The target was a bacterial histidinol-phosphate aminotransferase, an enzyme of histidine biosynthesis, represented by a sequence that may cover only one domain. The site was a largely helical surface on which alanines and leucines lay among charged side chains. The binder was a nanobody, with three complementarity-determining loops (CDR1 to CDR3) on a supporting framework.

Target sequence: MRQPFTVNTLAQAAAAVAIDLQDEVERRVERTAVERKHVVGELRARGLRVADSQANFCWVELGGRDDRTICDELARRGVIVRAGSALGGPGHLRVTFGTRAENDRFLAALDAALAAGGGDRADRPVSRNR

Starting nanobody: QVQLVESGGGLVQAGGSLRLSCAASGRTISSYIMGWFRQAPGKEREIVGAIYGSGTSAYYADSVRGRVTISRDYAQNTVYLQMNSLKPEDTAVYYCAAQDPESGYPATNERGYDYWGQGTQVTVSS

Here is the predicted structure of the unmutated complex.
Amino acid sequence: MRQPFTVNTLAQAAAAVAIDLQDEVERRVERTAVERKHVVGELRARGLRVADSQANFCWVELGGRDDRTICDELARRGVIVRAGSALGGPGHLRVTFGTRAENDRFLAALDAALAAGGGDRADRPVSRNR
Amino acid sequence: QVQLVESGGGLVQAGGSLRLSCAASGRTISSYIMGWFRQAPGKEREIVGAIYGSGTSAYYADSVRGRVTISRDYAQNTVYLQMNSLKPEDTAVYYCAAQDPESGYPATNERGYDYWGQGTQVTVSS
Repeated sequence: MRQPFTVNTLAQAAAAVAIDLQDEVERRVERTAVERKHVVGELRARGLRVADSQANFCWVELGGRDDRTICDELARRGVIVRAGSALGGPGHLRVTFGTRAENDRFLAALDAALAAGGGDRADRPVSRNR
Repeated sequence: QVQLVESGGGLVQAGGSLRLSCAASGRTISSYIMGWFRQAPGKEREIVGAIYGSGTSAYYADSVRGRVTISRDYAQNTVYLQMNSLKPEDTAVYYCAAQDPESGYPATNERGYDYWGQGTQVTVSS
């Protein structure tokens, strides 16, 4: 009975699998960094303050807007983030970076919430959200 | 049904200023995201900035940040693009556009804009 692999062949296969796993981890880290740069850049271009982050999330200061109101507007549009008020940081959102498609859906929902005047201190919404 | 007409374009020397206007008719644009886009010869159309309907916040592209301001006059149903410190690379046809905030697109994506003006030429000489 002939073995299709020798003992040396099995060791070589295990090493190849270990190298493949390390490469995949590096690719995911790189994709996260790309998406972090994209989302943070888009948020800053909207005039929002975003602290520097090396994590898979960021904190976004909402320029005096109410974070619970913005969070609710995002949730109505299928986008879930963490309102800072629940975490001791009122007026902020915690945003976790996803895929490009997920991040762009977040940005679209954010733009819609900003357009509706959600959370504005000076022009508090009059509950005409739709 | 919303019609947008840009005006105020022209020839200006580098370092100068120009204000573009976008007059809307057919319906009130107060709840729309209003965007300004530009297209230089041989290049893709790109966003310059956008202003949100009921708020005062605006988006500005990195290439123009600090040099442009978007504002609106709700009574005149008009949006303005004030451009300062103009450079030759600002030479382009400038378009005004309106986006339904519920379009599902970010304000930066031209695919979310349903209504477009015909454009106004801005030429910046050195």

Residues are numbered sequentially along each chain, not by an antibody scheme. The site included one helical stretch of the target from Glu42 to Arg46 and another from Asp104 to Ala115, together with Arg65, Arg77 and Asp120. All structures and effects on binding described here came from computation, not experiment. Each design was made from the incumbent, the best design so far, and judged against it.

## Design 1: Tyr52Met and Thr108Asn

Tyr52Met in CDR2, together with Thr108Asn in CDR3, was computed to be strongly unfavorable. Tyr52 had hydrogen-bonded to target Asp111 and rested against Asp111, Leu114 and Ala115, whereas Thr108 only grazed target Glu42 and Arg46. The mutant could not be placed reliably on the target. Loss of the ring and its hydroxyl was a plausible cause, although the two mutations were not separated.

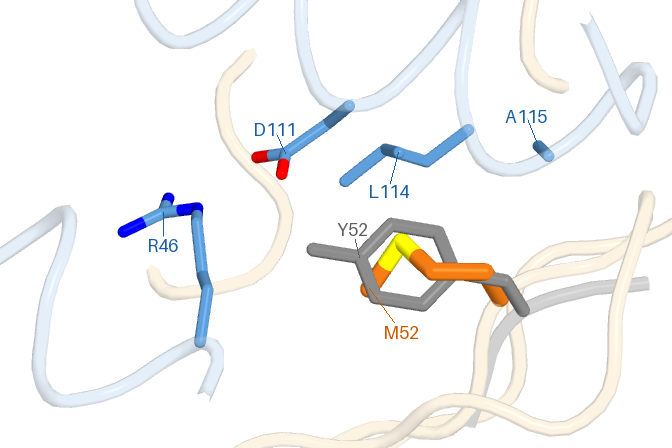
Tyr52Met overlaid on the incumbent's pose, with the old side chain gray, the new one orange, and target Arg46, Asp111, Leu114 and Ala115 blue. In every panel, a dashed line is a polar contact in that particular model; some don't hold up in repeat predictions, and the text doesn't count them.

## Design 2: Tyr59Asp and Gly104Asp

Introducing two carboxylates, through Tyr59Asp in CDR2 and Gly104Asp in CDR3, was computed to be highly unfavorable. Tyr59 had lain against target Ala45 and Arg46, and Gly104 had brushed target Ala108. No dependable complex emerged. Either aspartate may have put a charge beside an alanine methyl group, which cannot compensate for lost hydration.

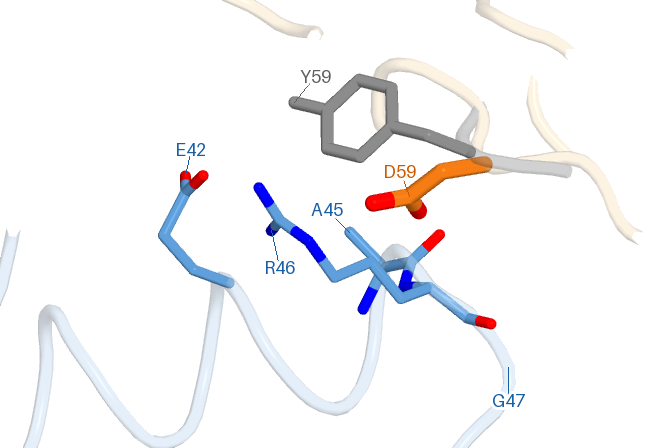
Tyr59Asp overlaid on the incumbent's pose, near target Glu42, Ala45 and Arg46.

## Design 3: Tyr52Lys

On its own, Tyr52Lys was computed to be strongly unfavorable. A lysine might in principle have paired with target Asp111, but no binding mode was established. Its narrow, flexible chain was probably a poor substitute for the ring that had covered target Leu114 and Ala115.

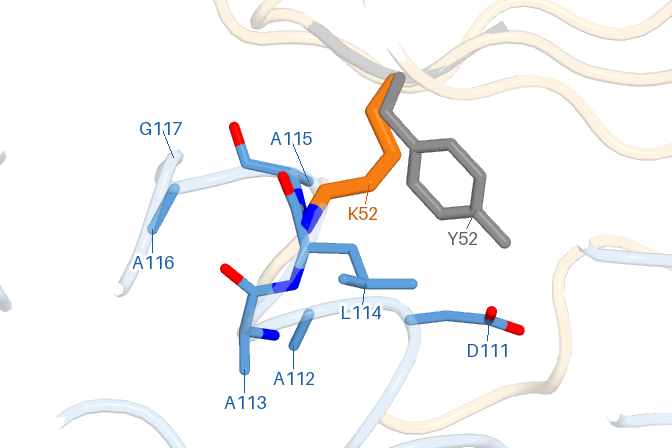
Tyr52Lys superimposed on the incumbent's pose, beside target Asp111 through Gly117.

## Design 4: Ile33Leu and Pro106Ala

The pairing of Ile33Leu in CDR1 with Pro106Ala in CDR3 was computed to be unfavorable by a wide margin. Ile33 had contacted target Asp111 and Ala115, and Pro106 had met Leu107 and Ala108 on the same helix. Both replacements were nonpolar, yet the binder's placement became uncertain. This suggested that shape or backbone rigidity mattered at one or both positions.

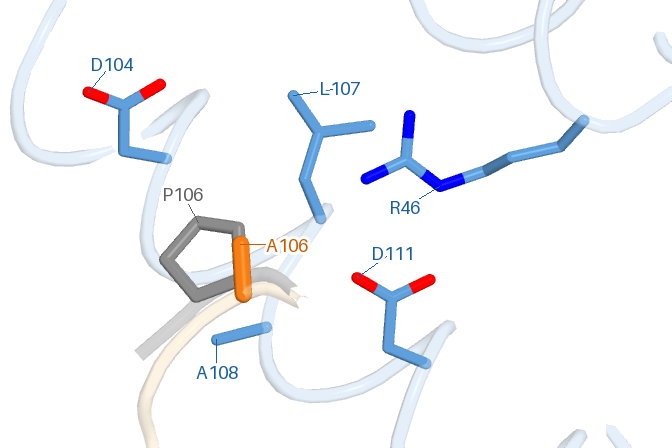
Pro106Ala overlaid on the incumbent's pose, with target Asp104, Leu107, Ala108 and Asp111.

## Design 5: Gly53Val and Ser57Glu

Two CDR2 mutations, Gly53Val and Ser57Glu, were jointly computed to be very unfavorable. Gly53 had lightly touched target Ala115, and Ser57 had hydrogen-bonded to target Arg65. Although glutamate can pair with arginine, no trustworthy structure supported that here. Valine may have strained the loop, or glutamate may have been too long for the serine's place.

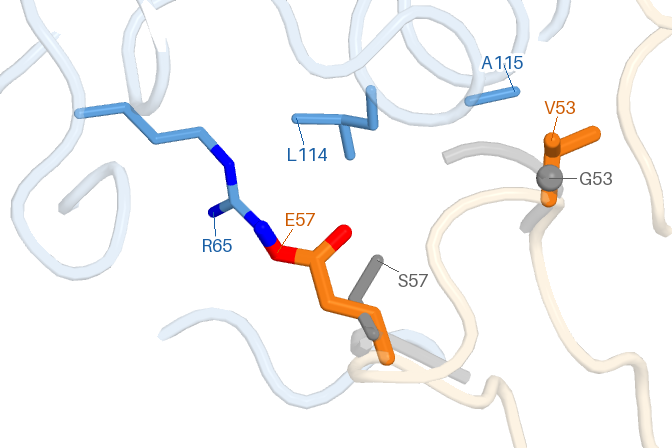
Ser57Glu and Gly53Val, with target Arg65, Leu114 and Ala115.

## Design 6: Ile33Pro and Glu102Leu

A large unfavorable effect was computed for Ile33Pro combined with Glu102Leu. The first removed the side chain lying against target Asp111 and Ala115, and the second removed the CDR3 carboxylate that formed a salt bridge with target Arg77. Proline also lacks a backbone amide hydrogen and could have disturbed CDR1. With no reliable complex, these costs could not be apportioned.

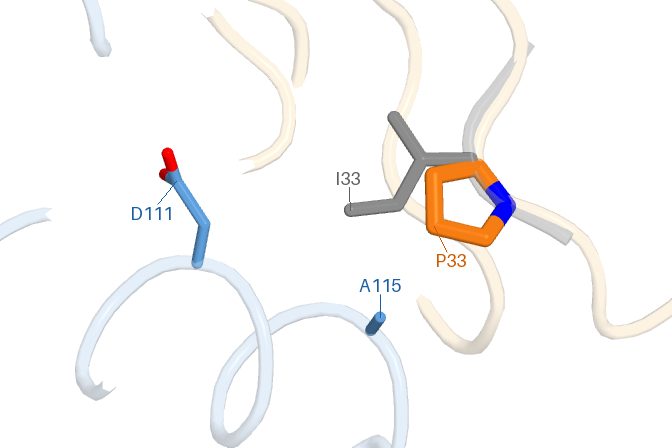
Ile33Pro laid onto the incumbent's pose, next to target Asp111 and Ala115.

## Design 7: Thr108Asp

The single mutation Thr108Asp was computed to be strongly unfavorable. The threonine's marginal contacts with target Glu42 and Arg46 did not explain so large an effect, and the mutant had no well-defined placement. Repulsion from Glu42 may have outweighed any attraction to Arg46.

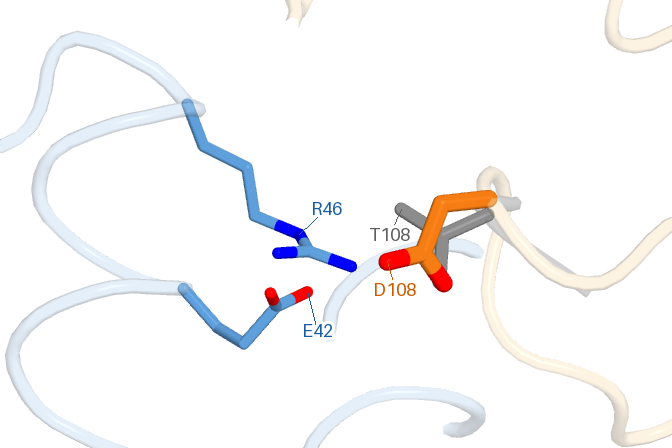
Thr108Asp overlaid on the incumbent's pose, near target Glu42 and Arg46.

## Design 8: Pro101Leu

In CDR3, Pro101Leu was computed to be highly unfavorable. The compact proline ring had sat against target Ala112 and Ala115, about one helical turn apart. Leucine is bulkier and leaves the backbone freer, and either property might explain why no convincing complex was obtained.

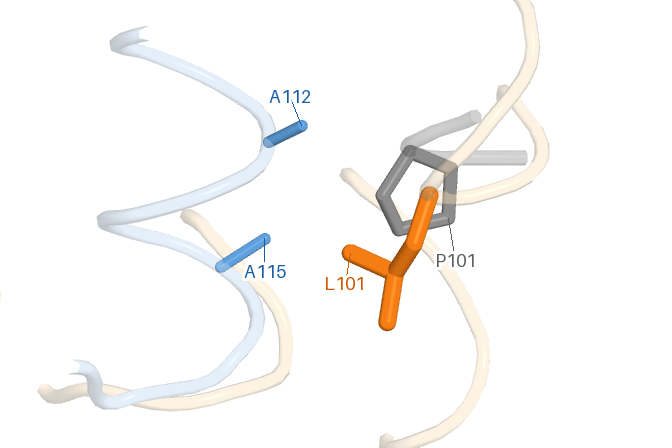
Pro101Leu superimposed on the incumbent's pose, with target Ala112 and Ala115.

## Design 9: Glu102Phe and Ser103Lys

Together, the adjacent mutations Glu102Phe and Ser103Lys were computed to be very unfavorable. Glu102 had paired with target Arg77, while Ser103 had no persistent partner. The mutant's binding mode was unresolved. Removing an acid and adding a base presumably made this part of CDR3 a poorer match for the arginine.

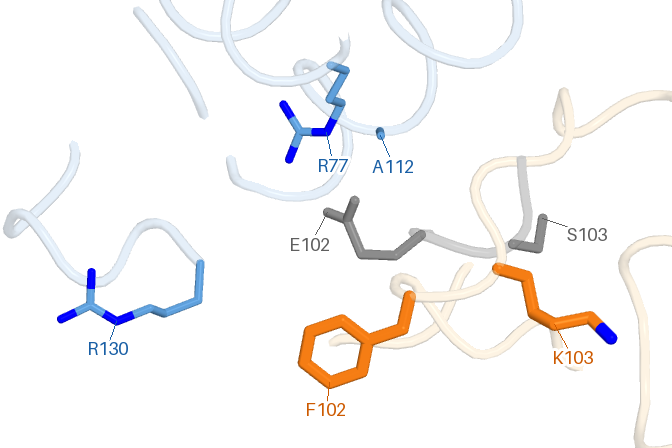
Glu102Phe and Ser103Lys overlaid on the incumbent's pose, with target Arg77, Ala112 and Arg130.

## Design 10: Tyr52Arg and Gly55Asp

Tyr52Arg with Gly55Asp was computed to be unfavorable by a large margin. Arginine replaced the ring on target Asp111, Leu114 and Ala115, and aspartate replaced a glycine that had skimmed target Asp120. No reliable placement resulted. Lost aromatic packing and repulsion between the two aspartates were both possible explanations.

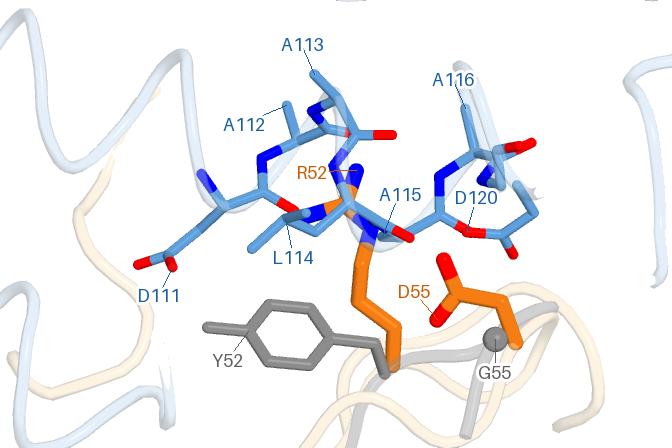
Tyr52Arg and Gly55Asp laid onto the incumbent's pose, beside target Asp111 through Gly117 and Asp120.

## Design 11: Glu102Gly

Glu102Gly was computed to be unfavorable. The salt bridge to target Arg77 disappeared and the nanobody shifted, with the backbone of Gly102 now hydrogen-bonding to target Arg49. Elsewhere, binder Ser57 lost its hydrogen bond to target Arg65, and binder Pro106 no longer rested on target Ala108. The glutamate thus appeared to help hold the wider interface in register.

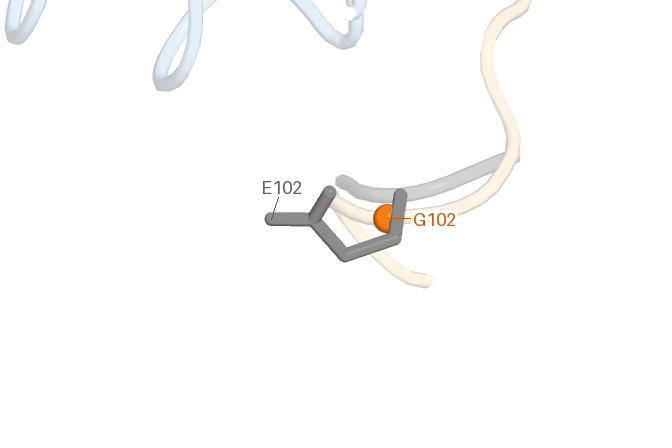
Glu102Gly with the old binder laid onto the new pose, where no target residue was close enough to draw.

## Design 12: Tyr52Trp and Ser54Lys

The CDR2 pair Tyr52Trp and Ser54Lys was computed to be favorable. Trp52 retained the packing against target Asp111, Leu114 and Ala115, and its hydrogen bond now went to the backbone of Asp111. Position 54 gave up a main-chain hydrogen bond with target Ala115, leaving only a glancing contact, while binder Pro106 gained contact with target Asp104.

The broader indole ring may have covered the helix better while still offering a hydrogen-bond donor, but its contribution was not isolated from that of the lysine. Both mutations passed into the new incumbent.

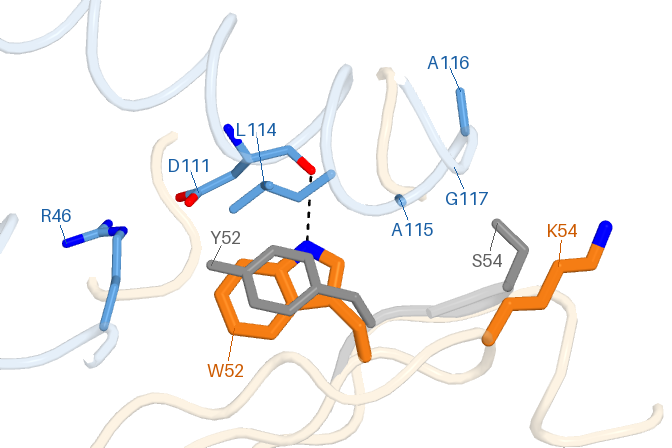
Tyr52Trp and Ser54Lys, with target Arg46, Asp111, Leu114 and Ala115.

## Design 13: Tyr59Leu

Added to that incumbent, Tyr59Leu was computed to be strongly favorable. Leucine lay against target Ala45 and Arg46, as tyrosine had. Binder Thr108 gained packing against target Glu42, and binder Pro106 lost its contact with target Ala108.

Because the partners of position 59 were unchanged, the gain probably reflected fit. A smaller aliphatic group may have nestled better against the alanine methyl and the hydrocarbon part of the arginine, letting CDR3 settle nearby. This design became the incumbent.

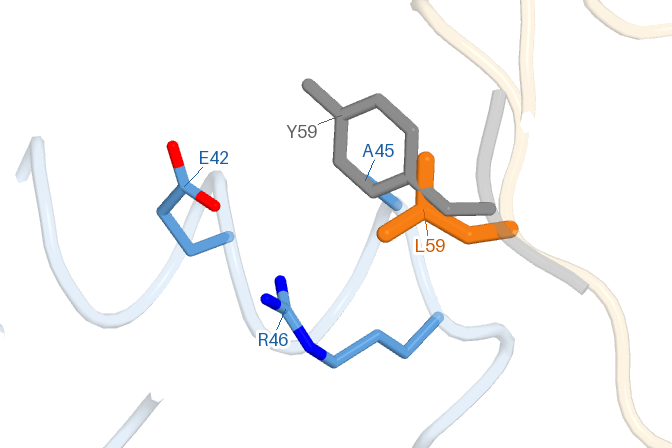
Tyr59Leu beside target Glu42, Ala45 and Arg46.

## Design 14: Trp52Tyr and Ala107Arg

The reversion Trp52Tyr, accompanied by Ala107Arg in CDR3, was computed to be highly unfavorable. In the incumbent, Trp52 contacted target Arg46 as well as Asp111, Leu114 and Ala115, and the backbone of binder Ala107 hydrogen-bonded to Asp111. The mutant gave no dependable complex. Since tyrosine had supported a defined interface earlier, crowding by the new arginine was a reasonable, though untested, explanation.

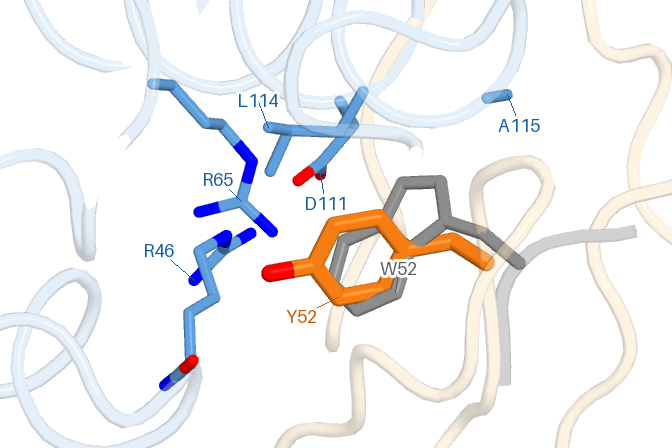
Trp52Tyr overlaid on the incumbent's pose, with target Arg46, Asp111, Leu114 and Ala115.

## Design 15: Tyr105Glu

For Tyr105Glu in CDR3, the computed effect was large and unfavorable. Tyr105 had made only slight contact with target Ala108, too little to explain why the mutant lacked a clear binding mode. The ring may have supported the loop's shape, or the added charge may have been repelled by target Asp104 and Asp111.

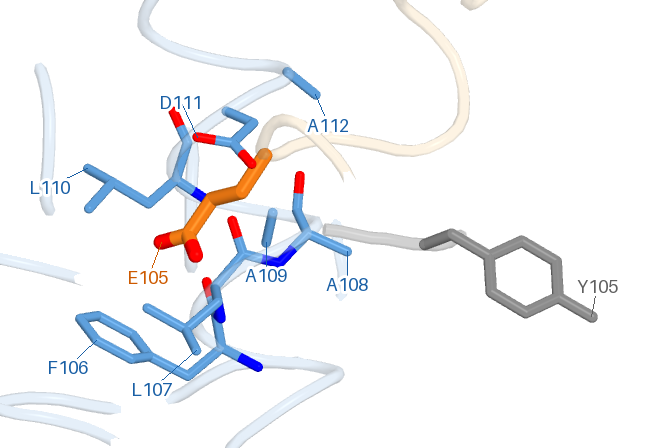
Tyr105Glu superimposed on the incumbent's pose, alongside target Phe106 through Ala112.

## Design 16: Leu59Phe and Tyr105Arg

Leu59Phe and Tyr105Arg were computed to be strongly unfavorable in combination. Phe59 still met target Ala45 and Arg46, and Arg105 grazed target Ala108 as tyrosine had, but binder Trp52 lost its contact with Arg46. A ring at position 59 may have disturbed the packing around that arginine, in keeping with the earlier preference for leucine. Loss of Tyr105 could equally have contributed.

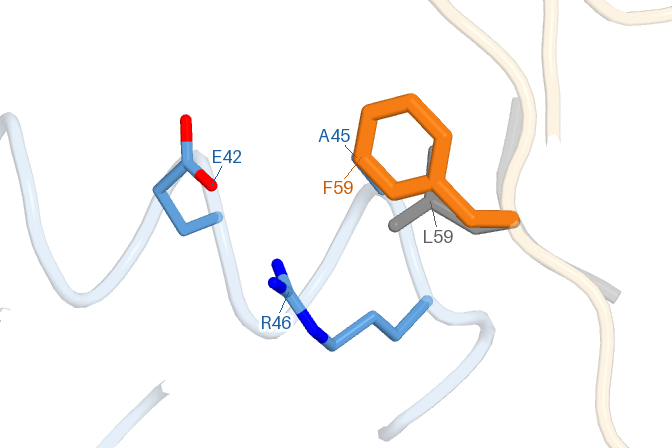
Leu59Phe beside target Glu42, Ala45 and Arg46.

## Design 17: Thr56Arg and Gly104Leu

Enlarging two residues, through Thr56Arg in CDR2 and Gly104Leu in CDR3, was computed to be very unfavorable. Thr56 had no lasting target contact and Gly104 scarcely reached target Ala108, so lost contacts offered little explanation. The mutant's placement was uncertain. As in design 2, CDR3 may have needed the small size or backbone freedom of glycine, although Gly104 was never mutated alone.

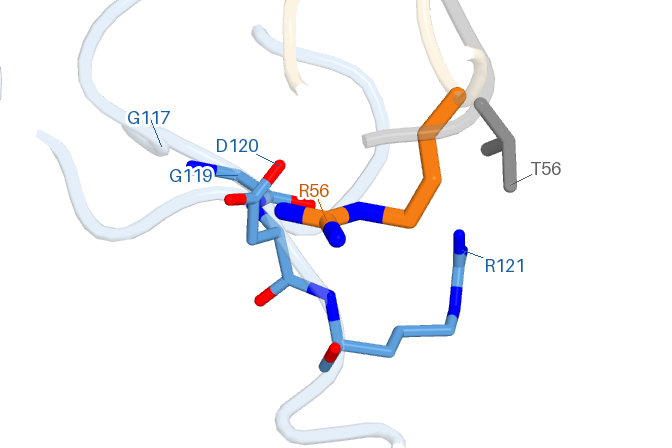
Thr56Arg laid onto the incumbent's pose, near target Gly117, Gly119, Asp120 and Arg121.

## Design 18: Pro106Tyr

Pro106Tyr was computed to be unfavorable by a wide margin. The incumbent's proline had fitted against target Asp104 and Leu107, and no reliable complex was found with tyrosine. The larger side chain may have crowded the helix, or the loop may have depended on proline's constraint.

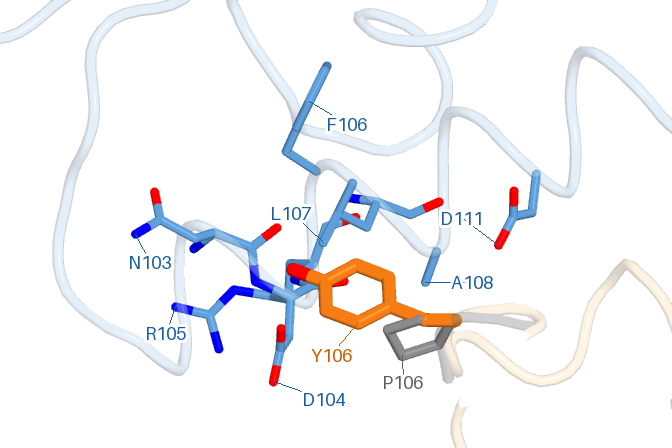
Pro106Tyr overlaid on the incumbent's pose, with target Asp104, Leu107, Ala108 and Asp111.

## The resulting interface

The best design overall was design 13, which carried Tyr52Trp, Ser54Lys and Tyr59Leu. It was computed to be far more favorable than the starting nanobody, and its interface was predicted with confidence.

Final nanobody: QVQLVESGGGLVQAGGSLRLSCAASGRTISSYIMGWFRQAPGKEREIVGAIWGKGTSALYADSVRGRVTISRDYAQNTVYLQMNSLKPEDTAVYYCAAQDPESGYPATNERGYDYWGQGTQVTVSS

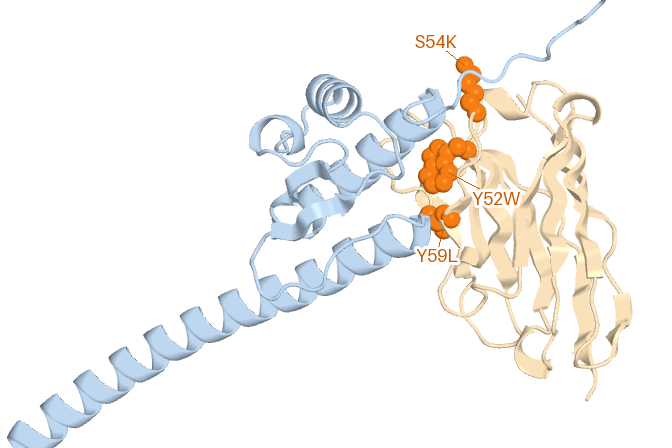
The whole final complex, with the target pale blue, the binder pale orange, and the side chains that differ from the start as orange spheres.

The predictions favored closely fitted nonpolar side chains on the target's helices, supported by specific polar contacts. At binder position 52 they favored an aromatic hydrogen-bond donor over target Asp111, Leu114 and Ala115, with tryptophan, introduced alongside Lys54, doing best. At position 59 they favored leucine against target Ala45 and Arg46, the only gain traced to a single mutation. Binder Ile33, Pro101 and Pro106 supplied further compact packing along the helix from target Asp104 to Ala115.

Among polar contacts, the predictions favored keeping an acid at binder position 102, opposite target Arg77. The best model also had hydrogen bonds from binder Ser57 to target Arg65, from binder Thr108 to target Glu42, and from the backbone of binder Ala107 to target Asp111. The nanobody's framework contributed too, with its Tyr60 backbone and its own Arg65 bonding to the target backbone at Ala45 and Arg44, respectively.

Single mutations argued against lysine at binder position 52, acids at 105 or 108, removal of the side chain at 102, and bulky replacements for Pro101 or Pro106. Paired mutations suggested, less firmly, keeping Gly53, Gly55, Gly104 and Ala107 small. Despite the many charges at this site, the predictions favored refining the shape of existing contacts over adding charged side chains.